# Redesigning a nanobody against a bacterial response regulator receiver protein

Target sequence: MTKDINVMIVDDEREILKMLETAFRKSEFKSVKSFYNPVEAVRAYDGSNFDVVLLDIMMPEMDGIEVLNKLKEKNKNVKVIMMTAYSTLDRVLKSHKIGADHYILKPFRNLRDVEAKIRQVLAE

Starting nanobody sequence: QVQLVESGGGMVQPGGSLRLSCAASGFTSSRSYSSWVRRAPGKGPEWVSVINDNGGSTSYADSVEGRFTISRDNAKNTLYLQMNSLKPEDTALYYCARLVIDESLLATIYWGQGTQVTVSS

In silico complex, binder last:
Amino acid sequence: MTKDINVMIVDDEREILKMLETAFRKSEFKSVKSFYNPVEAVRAYDGSNFDVVLLDIMMPEMDGIEVLNKLKEKNKNVKVIMMTAYSTLDRVLKSHKIGADHYILKPFRNLRDVEAKIRQVLAE
Amino acid sequence: QVQLVESGGGMVQPGGSLRLSCAASGFTSSRSYSSWVRRAPGKGPEWVSVINDNGGSTSYADSVEGRFTISRDNAKNTLYLQMNSLKPEDTALYYCARLVIDESLLATIYWGQGTQVTVSS
Repeated sequence: MTKDINVMIVDDEREILKMLETAFRKSEFKSVKSFYNPVEAVRAYDGSNFDVVLLDIMMPEMDGIEVLNKLKEKNKNVKVIMMTAYSTLDRVLKSHKIGADHYILKPFRNLRDVEAKIRQVLAE
Repeated sequence: QVQLVESGGGMVQPGGSLRLSCAASGFTSSRSYSSWVRRAPGKGPEWVSVINDNGGSTSYADSVEGRFTISRDNAKNTLYLQMNSLKPEDTALYYCARLVIDESLLATIYWGQGTQVTVSS
């Protein structure tokens, strides 16, 4: 099921990228590509080369909401799961420009649930 | 099965009042933040108010603070927005939104279809 799935991960914390890459190495995703730099992630996205994007909200150079908007300029139907802290969820609702409906809270409870959320979003 | 249905919109003169309701159904989790968002003609969405899961914390946009009150009745699974001292600039389609957090720290935002509020001078 996941063999045809290309995953993008964008996060400015190298520990998070390594943790997710390691967890997804045993998954049957077709590819997993991580980006520390949000500008490079936006440049690499062509509108169809990734099926789902895991996207951190709080990044200093370009925050995740800005990244999300730029991805949607290339594909309005891009499937994005935002990664954020519980303490910022009310701020998420206060944003009147949210284009993502799916979120994973850090710290992750377990990495199986992250993979399950990807499958849930792709089944939509 | 998950649904949010807004009601209580309508036409009212400036200075009037309306109470919006948002009935929620099909949710299996009680942990949520709930919000009202509005979209005026030709404009993007504007956040109005947010309330936490037990009603102990509320917040309002500056443009509505003092005039609007958000509340929830968890027994009825219903969110409310009491709107007083309405102004023409409050004219908009009002949506409720519910951010639901499950035990695995996975969250999803659900949206209703909106209820129209028109304040005409």

All structures and effects on binding described here are computed predictions, and none has been measured.

## 1. Leucine 105 to glycine

Changing leucine 105 to glycine in CDR3 is predicted to be damaging relative to the template, the best design so far (here, the starting nanobody). The leucine rests against the target's own Leu105, and their backbones hydrogen bond. Glycine removes the side chain, and the design has no reliable placement on the target.

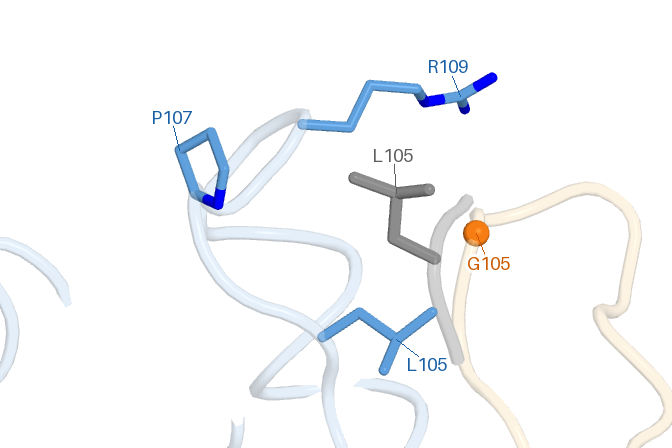
Leucine 105 (gray) to glycine (orange), with target Leu105, Pro107 and Arg109 in blue. The close-ups each come from a single predicted structure, whose polar contacts are dashed; only those that persist from model to model count as bonds in the text.

## 2. Leucine 105 to arginine

Leucine 105 to arginine is predicted to be tolerated. Arginine preserves both backbone pairing and packing with target Leu105, while reaching target Arg109 and hydrogen bonding to the backbone of target Pro107. These extra contacts bring no clear advantage, so the template stays.

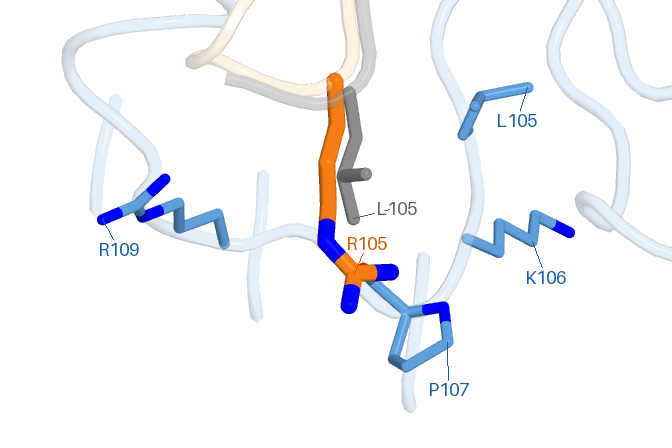
Leucine 105 to arginine, beside target Leu105, Pro107 and Arg109.

## 3. Leucine 99 to serine

The calculation disfavors leucine 99 to serine in CDR3. The template's leucine lies against target Leu89 and Leu93, a hydrophobic helical patch. Small, polar serine probably covers it poorly, and no convincing complex emerges.

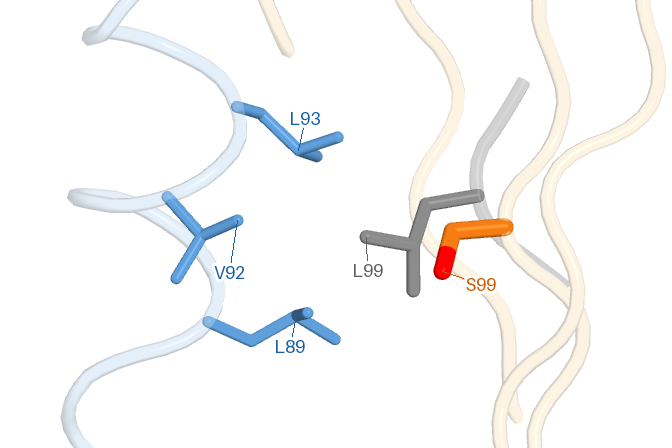
Leucine 99 to serine, with target Leu89, Val92 and Leu93.

## 4. Leucine 99 to isoleucine

Leucine 99 to isoleucine is predicted to be damaging, leaving the binding mode uncertain. Isoleucine is still hydrophobic but branches closer to the backbone, suggesting that shape matters against target Leu89 and Leu93.

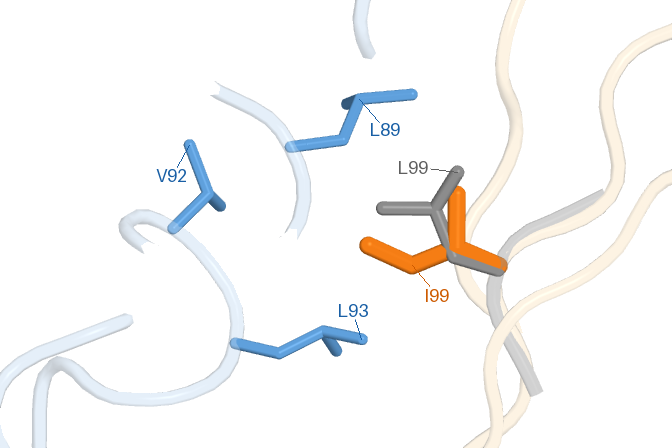
Leucine 99 to isoleucine, near target Leu89, Val92 and Leu93.

## 5. Threonine 108 to leucine

In CDR3, threonine 108 to leucine is disfavored by the calculation. Threonine hydrogen bonds to target Lys117, which a leucine side chain cannot do. That loss may be why this design cannot be placed with confidence.

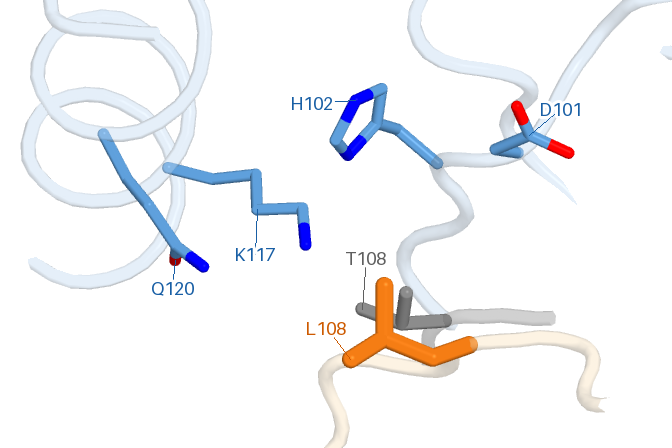
Threonine 108 to leucine, with target His102, Lys117 and Gln120.

## 6. Positions 99, 104 and 108

Together, leucine 99 to glutamine, serine 104 to asparagine and threonine 108 to leucine are predicted to be damaging. In the template, these CDR3 positions meet the target's leucine patch, Asp113 and Lys117, respectively. The new complex is too uncertain to interpret. Leucine at 108 is already disfavored alone, but the other substitutions' effects cannot be separated.

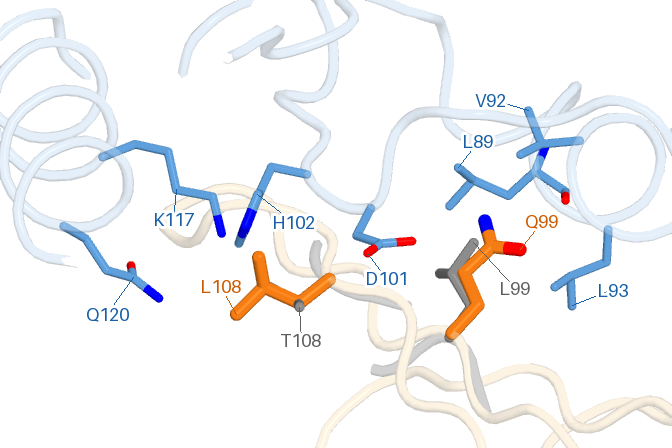
Leucine 99 to glutamine and threonine 108 to leucine, overlaid on the template's pose near target Leu89, Leu93 and Lys117.

## 7. Leucine 99 to tryptophan

Leucine 99 to tryptophan is disfavored by the calculation, and no dependable pose results. With smaller, differently branched and larger replacements all faring worse, the patch at target Leu89 and Leu93 seems to suit leucine's particular shape.

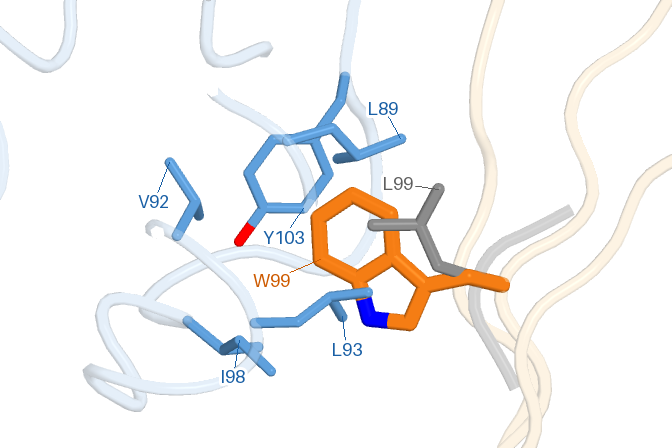
Leucine 99 to tryptophan, among target Leu89, Leu93, Ile98 and Tyr103.

## 8. Alanine 107 to serine

Changing alanine 107 to serine in CDR3 is predicted to be damaging. Alanine pairs its backbone with that of target Tyr103, whereas the serine design has no well-defined placement. Such close backbone contact may leave little room for an added hydroxyl.

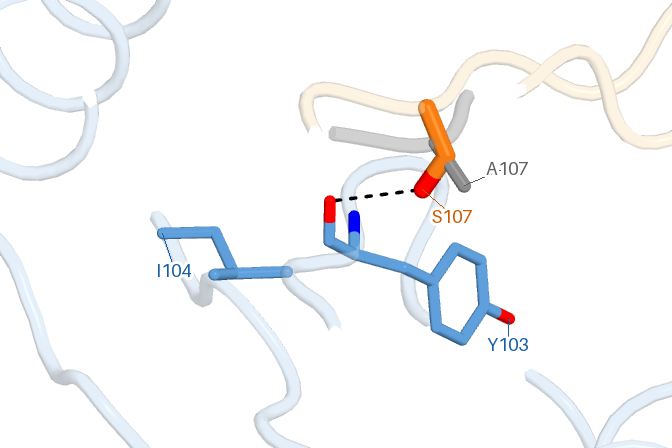
Alanine 107 to serine, beside target Tyr103 and Ile104.

## 9. Positions 104, 107 and 109

Serine 104 to asparagine, alanine 107 to glycine and isoleucine 109 to methionine are together predicted to be highly advantageous. This design becomes the template.

Asn104 stays against target Asp113 but lacks serine's hydrogen bond. Gly107 keeps the pairing with target Tyr103 and adds a backbone hydrogen bond to target Lys117. Met109 retains the backbone bond to target Asp101, while its packing moves from target Tyr103 to that aspartate. Elsewhere, binder Leu99 gains contact with target Tyr103, binder Ser35 leaves target Leu93, and binder Ser59 loses its bond to target Lys94.

CDR3 may now fit better along the target's strand, but no single substitution can take the credit.

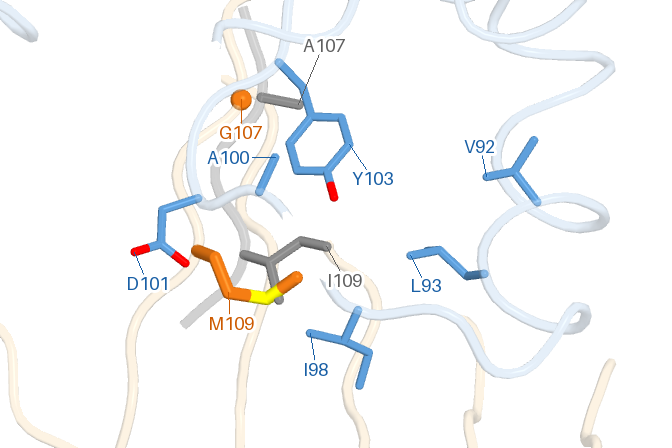
Isoleucine 109 to methionine and alanine 107 to glycine, with target Ile98, Asp101 and Tyr103.

## 10. Leucine 105 to glycine

On this template, leucine 105 to glycine is favored by the calculation and is carried forward. The backbone bond to target Leu105 survives, while packing against target Tyr86 and Leu105 disappears, as does binder Val50's contact with target Leu93.

These losses do not explain the gain. Since the same substitution is disfavored in design 1, glycine's flexibility may help only once its neighbors have changed.

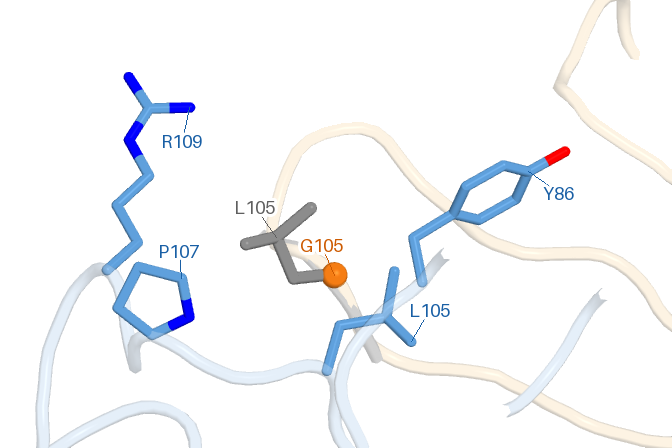
Leucine 105 to glycine, near target Tyr86, Leu105 and Arg109.

## 11. Arginine 31 to aspartate

Arginine 31 to aspartate, in CDR1, is predicted to be damaging. Arginine lies against target Tyr86, whereas aspartate, perhaps too short, makes no lasting contact. Target Leu93 also loses binder Leu99, though it regains binder Val50.

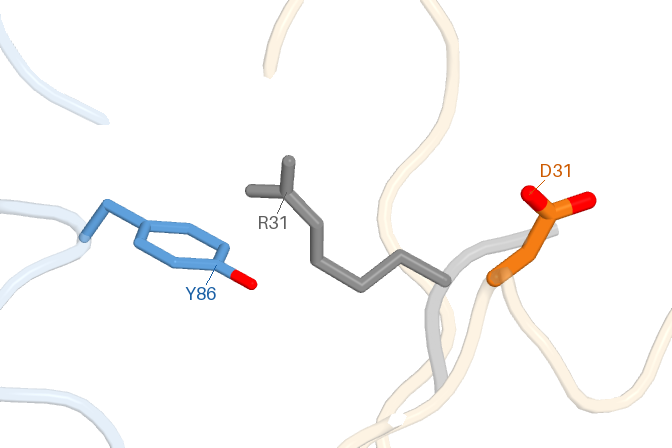
Arginine 31 to aspartate, with target Tyr86.

## 12. Tyrosine 33 to alanine

Tyrosine 33 to alanine, in CDR1, is strongly disfavored by the calculation. Tyrosine hydrogen bonds to target Tyr86 and Asp90 and packs against both and target Leu93. Alanine only grazes that leucine.

Binder Ser57 and Ser59 also lose their bonds to target Lys94, and binder Trp47 leaves target Ile98. New contacts from binder Ser35 and Pro45 do not compensate, suggesting that the ring and hydroxyl anchor this side of the interface.

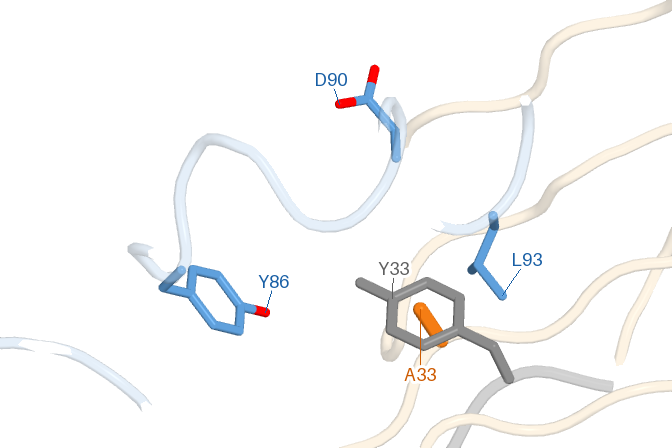
Tyrosine 33 to alanine, with target Tyr86, Asp90 and Leu93.

## 13. Leucine 106 to asparagine

In CDR3, leucine 106 to asparagine is predicted to be damaging. Leucine nestles against target Ile104 and Asp113. Asparagine instead bonds to that aspartate's backbone and touches target Lys117, which apparently does not repay the lost hydrophobic contact.

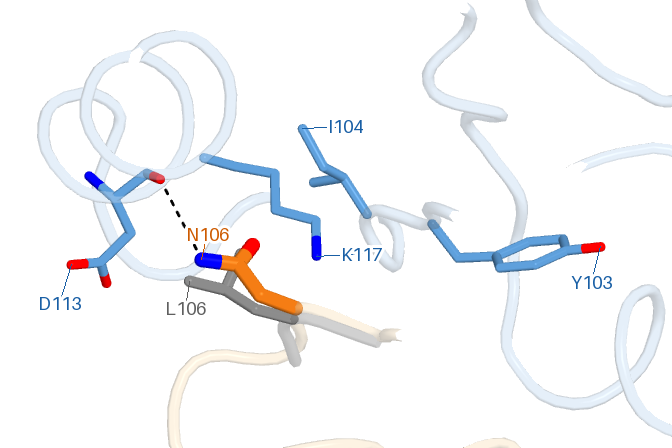
Leucine 106 to asparagine, among target Ile104, Asp113 and Lys117.

## 14. Positions 57, 59 and 108

This design combines serine 57 to asparagine and serine 59 to arginine in CDR2 with threonine 108 to asparagine in CDR3. The calculation strongly disfavors it.

Both serines hydrogen bond to target Lys94, Ser59 to its backbone. Asn57 makes no persistent contact, and Arg59 brings a positive charge close to that positive lysine. Asn108 preserves the bond to target Lys117. Despite some new packing elsewhere, binder Tyr33 loses target Asp90, and binder Trp47 loses its packing against target His96. Charge repulsion is a plausible cause, though no design isolates it.

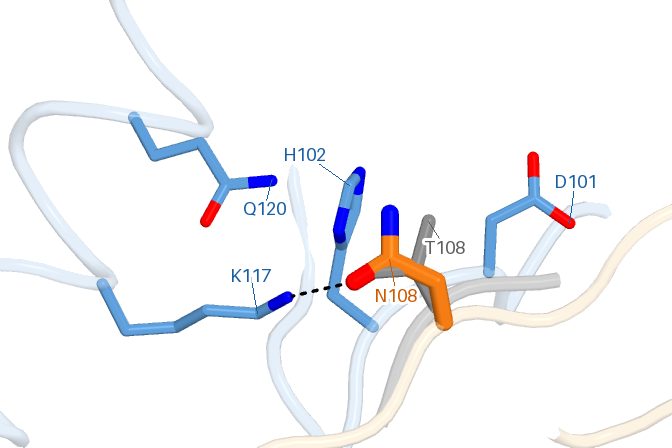
Threonine 108 to asparagine, near target His102, Lys117 and Gln120.

## 15. Methionine 109 to serine

Methionine 109 to serine is predicted to be severely damaging. Both residues touch target Asp101 and pair with its backbone, so the contacts do not explain the difference. Methionine's longer, nonpolar side chain may bury more surface.

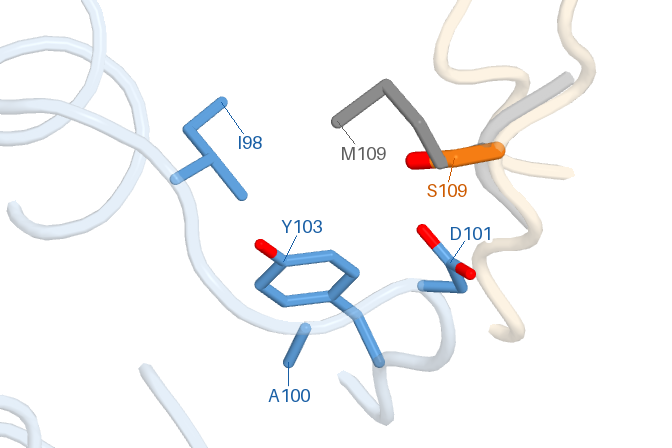
Methionine 109 to serine, with target Ile98, Ala100, Asp101 and Tyr103.

## 16. Glycine 55 to aspartate

Glycine 55 to aspartate, in CDR2, is predicted to be advantageous and is kept. Glycine has no stable target contact, and aspartate only brushes target Lys94, although their opposite charges may attract. The benefit could also be indirect: binder Asn52 gains hydrogen bonds to target Tyr86 and Asp90, and binder Val50 returns to target Leu93.

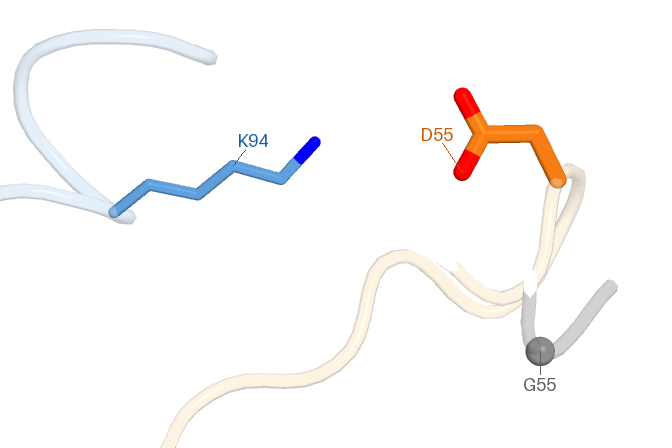
Glycine 55 to aspartate near target Lys94, with the previous template overlaid on the new pose.

## What the predictions favor

Design 16 is the best overall, strongly favored over the starting nanobody and with a confidently modelled interface. It carries glycine 55 to aspartate, serine 104 to asparagine, leucine 105 to glycine, alanine 107 to glycine and isoleucine 109 to methionine.

Final sequence: QVQLVESGGGMVQPGGSLRLSCAASGFTSSRSYSSWVRRAPGKGPEWVSVINDNDGSTSYADSVEGRFTISRDNAKNTLYLQMNSLKPEDTALYYCARLVIDENGLGTMYWGQGTQVTVSS

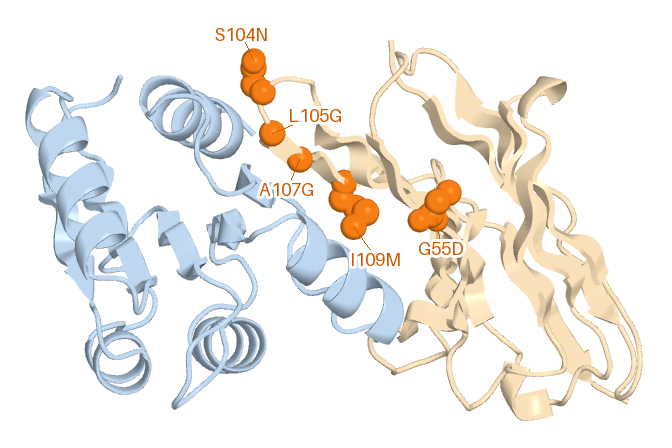
The final complex, with the target pale blue, the binder pale orange and side chains that differ from the start as orange spheres.

The predictions favor a CDR3 whose backbone at 105, 107 and 109 pairs with target Leu105, Tyr103 and Asp101. Binder Asn104, Gly107 and Met109 are favored as a group, and Gly105 only in their company. Nearby, the binder does best with leucine at 99 against target Leu89, Leu93 and Tyr103, leucine at 106 against target Ile104, and a hydrogen bonding side chain such as threonine at 108 for target Lys117.

Facing target Tyr86, Asp90 and Lys94, the calculation prefers a long arginine at 31, an aromatic tyrosine at 33, small polar serines at 57 and 59 (tested only jointly), and an acidic aspartate at 55. It argues against reshaping Leu99, shrinking Tyr33, putting short polar residues at 106, 107 or 109, making 108 hydrophobic and, more tentatively, placing positive charge beside target Lys94.